Reading the interface between a nanobody and an archaeal RelE/ParE toxin

The target, an archaeal RelE/ParE family toxin from a type II toxin-antitoxin system, or possibly one domain of it: MRYKVFLDRKALKNLEDIESDISDSIMNRIIKLKDGFLPDLDIKKLKGYSNHYRLRIGKYRVLFQLQKDHVIIIYAILPRKKAYK

The starting binder, a nanobody of 126 residues: QVQLVESGGGLVQPGGSLRLSCAASGFIFPNAPMNWVRQPPGKGLEWVSGISGSGNYTTYADSVEGRFTIIRDNDKKMVYLQMTSLKTEDTAVYYCAKDSGYFSLGKDGSGNFTSEGQGTQVTVSS

Structure prediction before any mutation:
Amino acid sequence: MRYKVFLDRKALKNLEDIESDISDSIMNRIIKLKDGFLPDLDIKKLKGYSNHYRLRIGKYRVLFQLQKDHVIIIYAILPRKKAYK
Amino acid sequence: QVQLVESGGGLVQPGGSLRLSCAASGFIFPNAPMNWVRQPPGKGLEWVSGISGSGNYTTYADSVEGRFTIIRDNDKKMVYLQMTSLKTEDTAVYYCAKDSGYFSLGKDGSGNFTSEGQGTQVTVSS
Repeated sequence: MRYKVFLDRKALKNLEDIESDISDSIMNRIIKLKDGFLPDLDIKKLKGYSNHYRLRIGKYRVLFQLQKDHVIIIYAILPRKKAYK
Repeated sequence: QVQLVESGGGLVQPGGSLRLSCAASGFIFPNAPMNWVRQPPGKGLEWVSGISGSGNYTTYADSVEGRFTIIRDNDKKMVYLQMTSLKTEDTAVYYCAKDSGYFSLGKDGSGNFTSEGQGTQVTVSS
């Protein structure tokens, strides 16, 4: 099964503000979302929402929505501290 | 108003090269991811390539990866598509498009595009 994965403007800016070696590593991990919620991806569903999830990559959290028709919208890429708030 | 003006298309032999240009105005260009989409004869739009607002991230459809390169010049508000090793199946009208705030990470880009231009015809024929 294949997903279409997008970054919104804020998530893209989050990624671009991260040091390039780290942001490349994050990009490589989030590309795997195209193949679904694979067991090696540390994904949790966020409470209070039916379609929001968090992918953990080191000290960073990738926040995303799962929309209809196999679409994933990444809306934030934040350090653990900011993602908690 | 968003305005996108494509140019640089033409008739070329298989294996040839072309560089398409897109002049953009009416929006904050450096903040906007940009895309090339194309419409082959008798078919719907298909996504070709995307580039982040900074230019740091590029994505390509499987059919063009390794042959096409997307480039942007934020000072001149320009997007380019450098096409090499052209094939007859690349024949299409090519459009520069502004995504509705989304940047595709994959080779299966889709979404709502703001294709405001007339496009530029690329014909690959012997």

Numbering runs sequentially along each chain and follows no antibody scheme. All structures and outcomes here are computed predictions, and none comes from an assay.

The site combines a target strand containing V5, F6 and L7 with helices carrying L12, L15, E16, S23, M27 and I30. The binder's CDR3 loop runs along the strand, with G101, F103 and L105 making backbone hydrogen bonds to target R9, L7 and V5. Its CDR2 loop, including S52, S54 and Y57, meets the helices. Each mutant is built on the best design so far and compared with it, and its replacements carry forward only if it comes out ahead.

What does Y102N/S110R do to the starting binder?

Prediction: The pair is deleterious. Binder Y102 originally rests against target F6, D8 and I73, and S110 also touches F6. The mutant cannot be placed reliably on the target. Disturbed packing around F6 is a possible cause, but either replacement could be responsible.

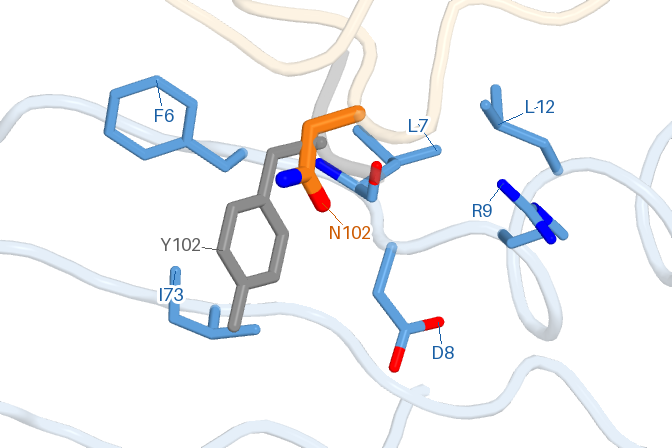
Y102N beside target F6, D8 and I73, with the old side chain gray, the new one orange and target residues blue. In every panel, a dashed line is a polar contact in that particular model; some don't hold up in repeat predictions, and the text doesn't count them.

How does N56R/Y57F, in CDR2, fare?

Prediction: This mutant is beneficial and becomes the best design so far. Binder N56 has no lasting partner, whereas the longer arginine hydrogen-bonds to target S23 and to the backbone of E16 and I18, and lies against S20. Phenylalanine at 57 gives up the tyrosine's hydrogen bond to S23 but nestles among target L15, E16, S23 and M27. Binder F103 also gains contact with target L7. Arginine's reach and the less polar ring could both help.

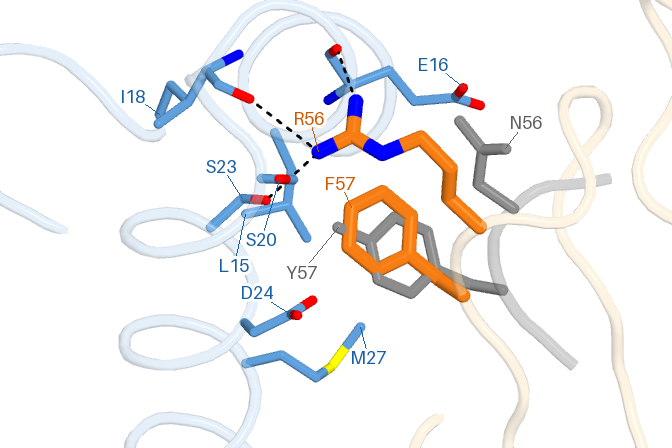
N56R/Y57F among target L15, E16, I18, S20, S23 and M27.

What follows from F103M alone?

Prediction: The replacement is strongly deleterious. Binder F103 pairs its backbone with target L7 and sets its ring against L7 and L12. With methionine, no dependable binding pose emerges. Methionine is also hydrophobic and offers the same backbone groups, so the shape and rigidity of the ring probably matter.

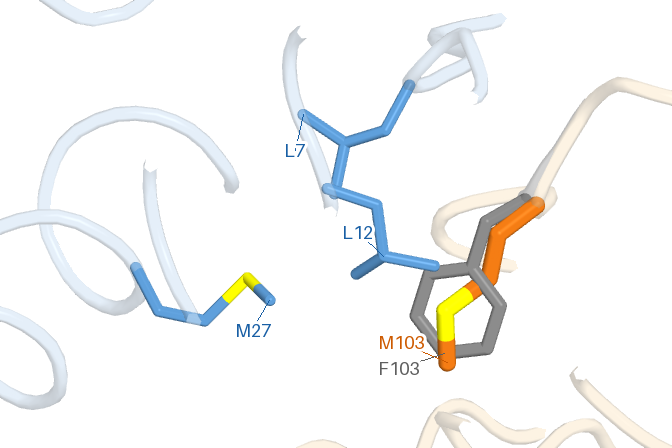
F103M with target L7, L12 and M27.

What about P33L/L105V, which alters CDR1 and CDR3?

Prediction: The effect is deleterious. Binder P33 grazes target L12, and leucine loses even that. Valine at 105 keeps the backbone bond to target V5 and the contacts with V5, L7, M27 and I30, while adding I31 and a backbone hydrogen bond to K34. These contacts do not readily explain the decline: touching more residues need not mean a better fit.

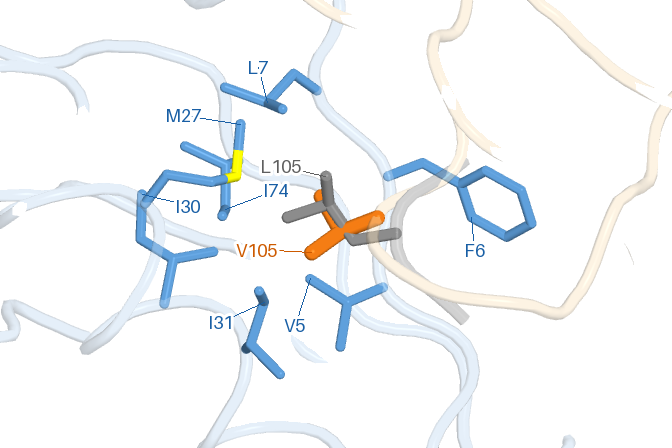
L105V amid target V5, L7, M27, I30 and I31.

Where does F57Y/S104Y/G106I leave the design?

Prediction: The combination is strongly deleterious. Beforehand, binder F57 lies against the helices, S104 meets target F6, and G106 skims V5. Afterwards, the binder's position is uncertain. Tyrosine at 57 is compatible with the starting pose, so the added bulk at 104 and 106, beside the target strand, is the likelier trouble.

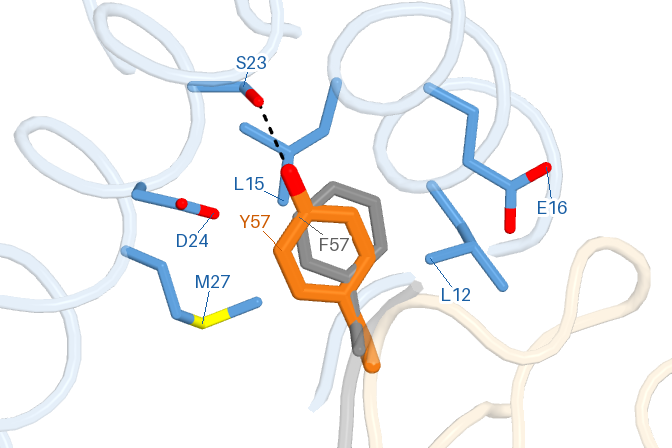
F57Y near target L15, E16, S23 and M27.

How does the binder respond to S52T/L105F/D108Y?

Prediction: This mutant is strongly deleterious and has no well-defined pose. Binder S52 lightly touches target L12 and E16, D108 brushes K4, and L105 occupies the hydrophobic patch formed by target V5, L7, M27 and I30. Every replacement adds volume, which makes crowding plausible without showing where it occurs.

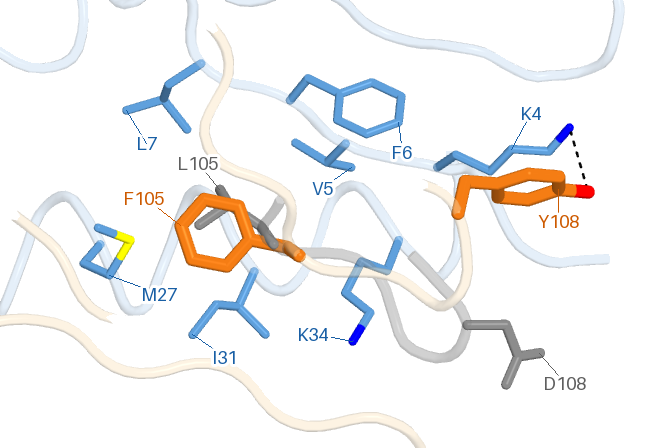
L105F/D108Y with target K4, V5, L7, M27 and K34.

What happens with L105F/K107G/S110D?

Prediction: The set is deleterious. Phenylalanine at 105 retains the leucine's contacts and adds target I31, so the ring can be accommodated. Binder D110 forms a salt bridge with target K4, while G107 only grazes Y3 and K34, where the lysine leaned on K34. Meanwhile, binder F103 loses its packing against target L7. That loss may outweigh the gains, though no single replacement can be blamed.

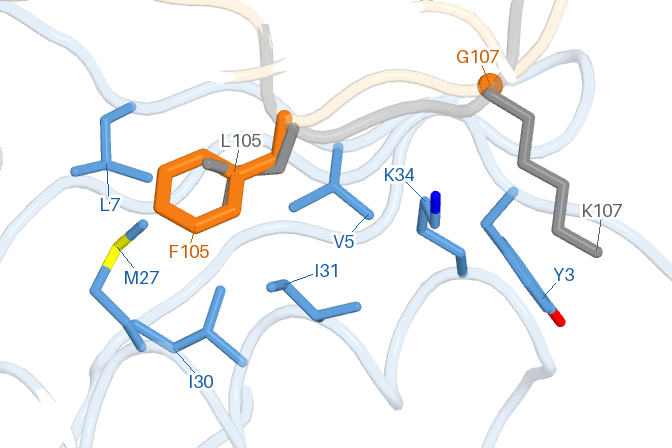
L105F/K107G alongside target Y3, V5, L7, I31 and K34.

What is the effect of F57Q/G101L/G106L?

Prediction: It is strongly deleterious, and the complex cannot be modelled with confidence. Glutamine puts a polar amide where the binder's ring met target L15 and M27. The glycines sit close to the target, G101 by L7, D8 and R9 and G106 by V5. Leucines there may crowd the strand pairing or restrict the loop's backbone.

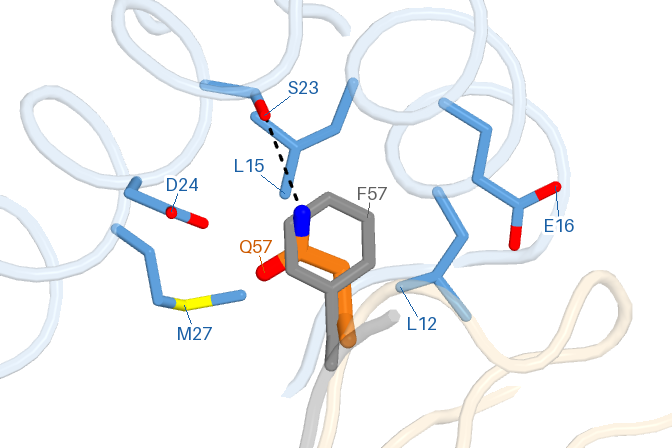
F57Q facing target L15, E16, S23 and M27.

How does F103I/D108M compare?

Prediction: The pair is strongly deleterious, leaving no reliable pose. Binder D108 has only a glancing contact with target K4, whereas F103 is seated against L7 and L12. Given the result for F103M, exchanging the flat ring for a branched side chain is the more likely cause.

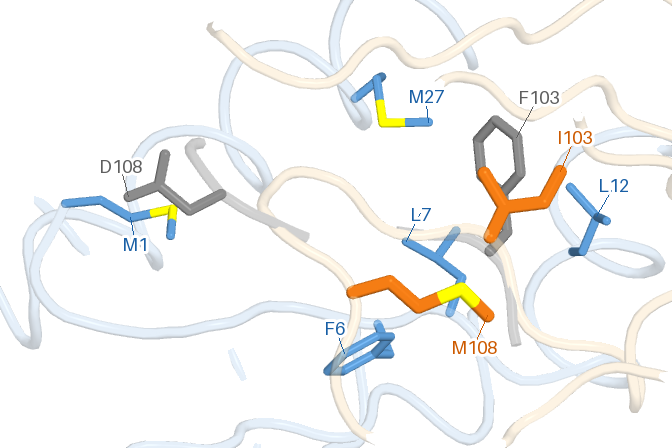
F103I/D108M with target M1, F6, L7 and L12.

What does the single replacement D99Q do?

Prediction: It is strongly deleterious. Binder D99 forms a salt bridge with target R9 in the best design so far, and the uncharged glutamine finds no steady partner. CDR2 contacts also shift: the backbone of G53 gains a hydrogen bond to target E16, and F57 loses touch with S23. The charge pair probably helps anchor CDR3, although the aspartate might also support the loop's shape.

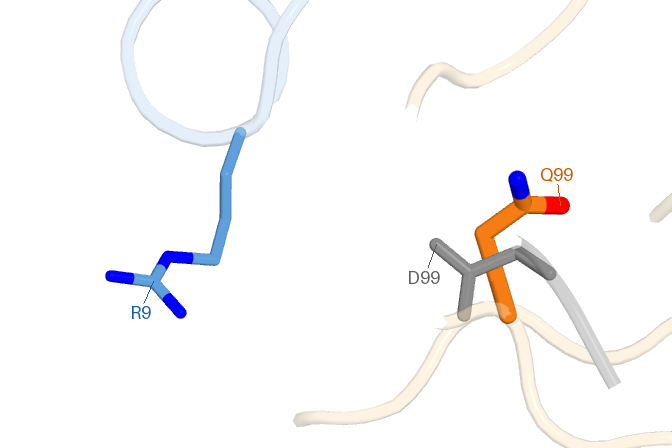
D99Q next to target R9.

What comes of R56N/Y102E/K107G?

Prediction: Together the replacements are beneficial, giving a new best design so far. The contacts do not explain why. Binder position 56 loses its hydrogen bonds and merely brushes target E16. E102 keeps contact with target F6 but not D8 or I73, and G107 lets go of K34. One possibility is electrostatic, since the binder becomes more negative near a site bordered by target K4, R9 and K34. A combined gain does not mean that each replacement helps.

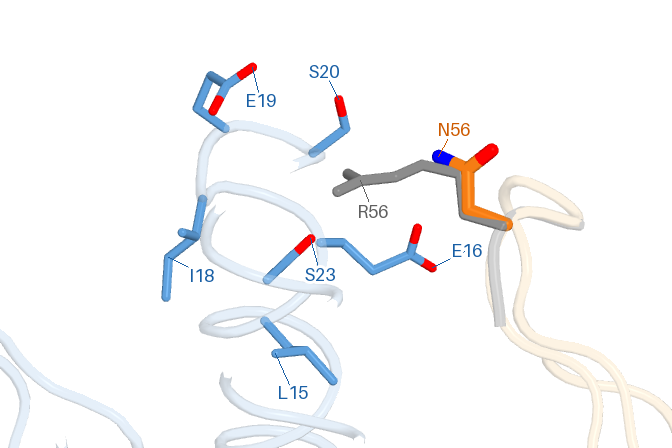
R56N beside target E16, I18, S20 and S23.

How does F103W fare in this background?

Prediction: Tryptophan is strongly deleterious. The phenylalanine's fit against target L7 and L12 gives way to a complex with no settled arrangement. Being aromatic is apparently insufficient. As both flexible methionine and the larger double ring do poorly, this spot seems to select for size and shape.

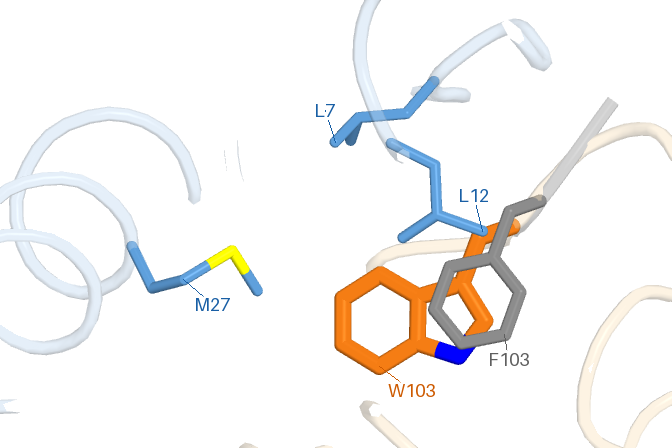
F103W near target L7, L12 and M27.

And what of L105Q?

Prediction: The change is strongly deleterious, and the binder can no longer be positioned reliably. Its leucine sits among target V5, L7, M27 and I30. Glutamine is of broadly similar size, but these nonpolar side chains offer its amide no hydrogen bonds in exchange for lost water, which probably accounts for the penalty.

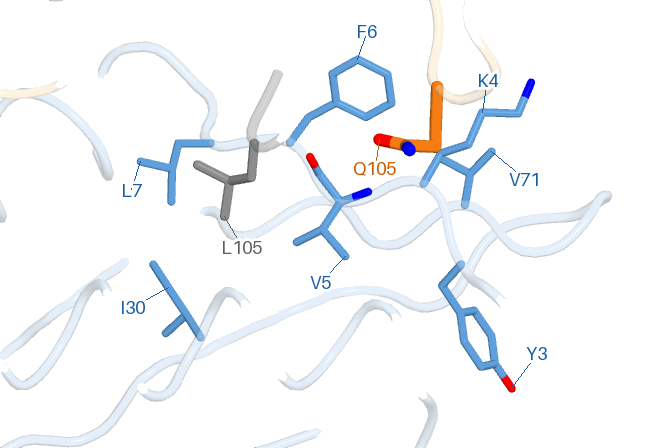
L105Q laid onto the earlier design's pose, with target V5, F6, L7 and I30.

What results from S54G/L105F?

Prediction: This pair is strongly deleterious, with no trustworthy pose. Binder S54 hydrogen-bonds to target E16 through both backbone and side chain, and glycine removes the hydroxyl while loosening the loop. Phenylalanine enlarges the residue in the hydrophobic patch. Both CDR2 and CDR3 may therefore be disturbed, in unknown proportions.

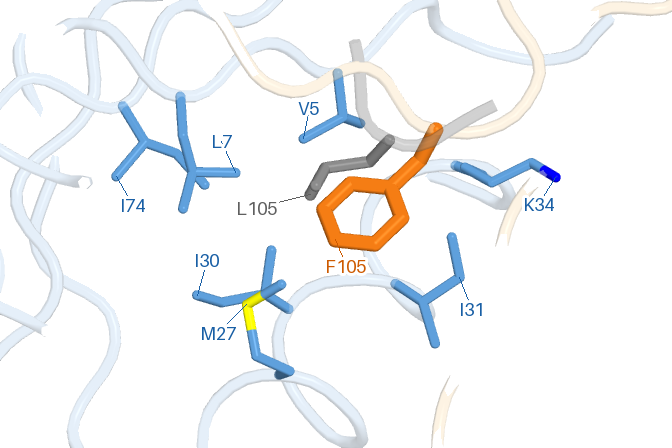
L105F among target V5, L7, M27, I30 and I31.

Which way does S52N/F57L move the design?

Prediction: The mutant is strongly deleterious. Before the change, binder S52 touches target L12, and F57 lies against L15, E16 and S23. After it, the pose is unresolved. Leucine may cover the helical surface less well than a ring, and asparagine may need more room than serine leaves.

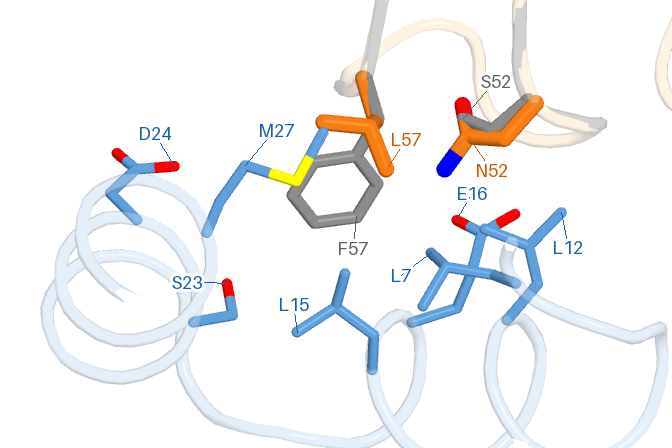
S52N/F57L overlaid on the earlier design's pose, near target L12, L15, E16 and S23.

How does P33Q/S104P/L105F turn out?

Prediction: The outcome is strongly deleterious. Yet binder Q33 still touches target L12, P104 still meets F6, and F105 keeps the leucine's contacts while adding I31. The contacts leave the loss unexplained. Removing one proline and introducing another could impose a cost in loop conformation, as could fitting in the larger ring.

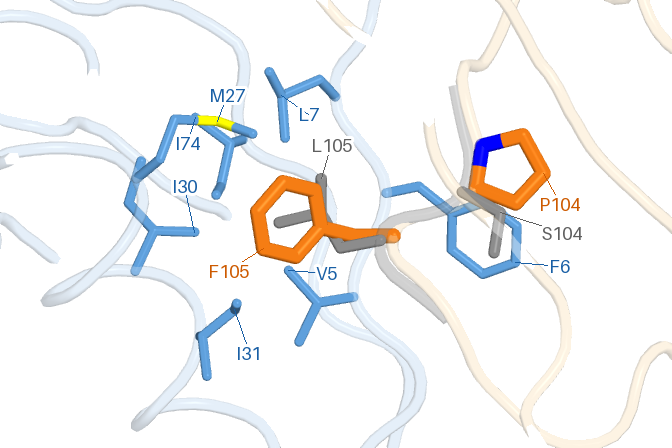
S104P/L105F against target V5, F6, L7, M27 and I31.

What does S52K/F103L bring?

Prediction: It is strongly deleterious and yields no convincing placement. Binder S52 and F103 both contact target L12, so the mutant puts a long, charged side chain beside that leucine while taking away the ring. The result fits a preference for phenylalanine at 103, though the lysine may contribute.

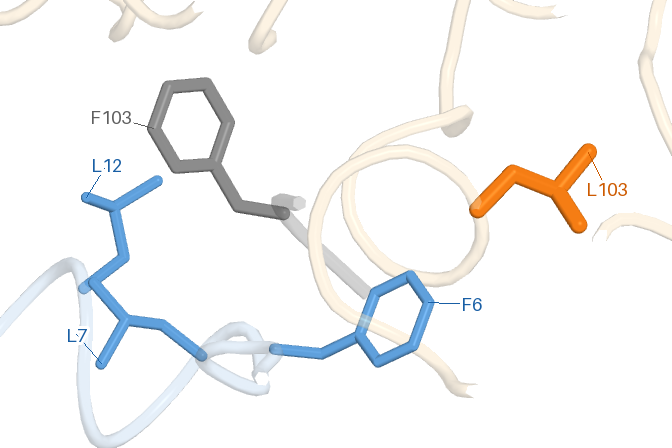
F103L superimposed on the earlier design's pose, with target F6, L7 and L12.

What does N56R do on its own?

Prediction: The replacement is beneficial and is carried forward. Where the binder's asparagine just reaches target E16, arginine hydrogen-bonds to the I18 backbone and to S23, and rests against S20. Its long side chain, tipped with hydrogen-bond donors, seems well suited to this polar corner. This suggests that R56N/Y102E/K107G gains through Y102E, K107G or both, despite losing the arginine.

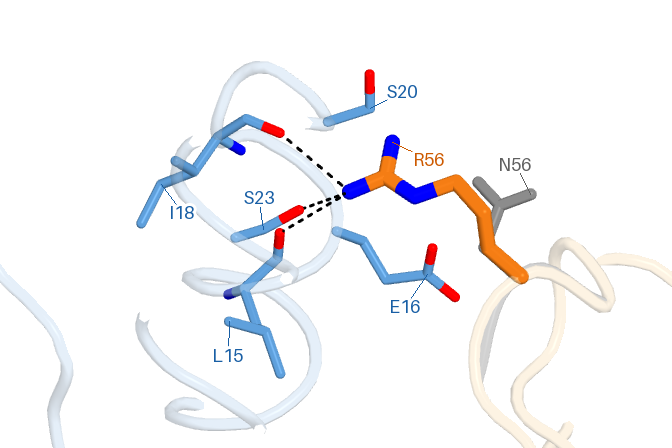
N56R with target E16, I18, S20 and S23.

What is the outcome of G53W/G106W/G107Y?

Prediction: The combination is strongly deleterious, and no clear pose is found. Binder G53 makes a backbone hydrogen bond to target E16, while G106 and G107 lightly touch K34. Large aromatic side chains may clash here or disfavor backbone turns that glycine allows, but the effects cannot be separated.

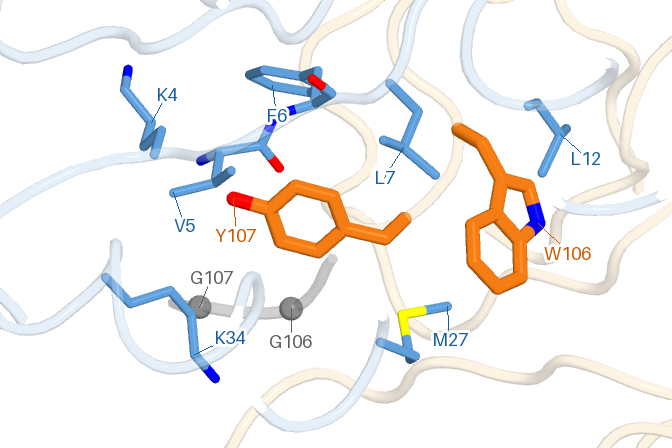
G106W/G107Y laid onto the earlier design's pose, near target K4, V5, F6 and K34.

The best design overall carries N56R/Y57F/Y102E/K107G. It is predicted to be far better than the start, and its interface is modelled with confidence.

Its sequence: QVQLVESGGGLVQPGGSLRLSCAASGFIFPNAPMNWVRQPPGKGLEWVSGISGSGRFTTYADSVEGRFTIIRDNDKKMVYLQMTSLKTEDTAVYYCAKDSGEFSLGGDGSGNFTSEGQGTQVTVSS

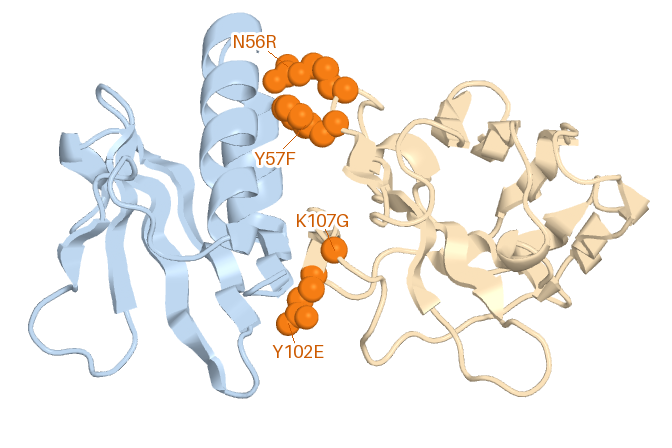
The whole final complex, with the target pale blue, the binder pale orange and the side chains that differ from the start as orange spheres.

Against this target, the predictions favor a CDR3 that pairs its backbone with target V5, L7 and R9 and supplies closely fitting hydrophobic side chains. That means phenylalanine at binder position 103, against target L7 and L12, and leucine at 105, among target V5, L7, M27 and I30. They also favor aspartate at binder position 99, which can pair with target R9, and arginine at 56, reaching target I18, S20 and S23. Single replacements support each of these choices.

With support only from combined replacements, the predictions favor binder F57 against the helices, small residues at 52 to 54 that hydrogen-bond to target E16, and E102 together with G107. They argue against reshaping the binder's ring at 103, making 105 polar or removing the charge at 99. More tentatively, they disfavor resizing L105 or adding bulk at 52, 53, 101, 104 and 106, where the binder's loops run close to the target.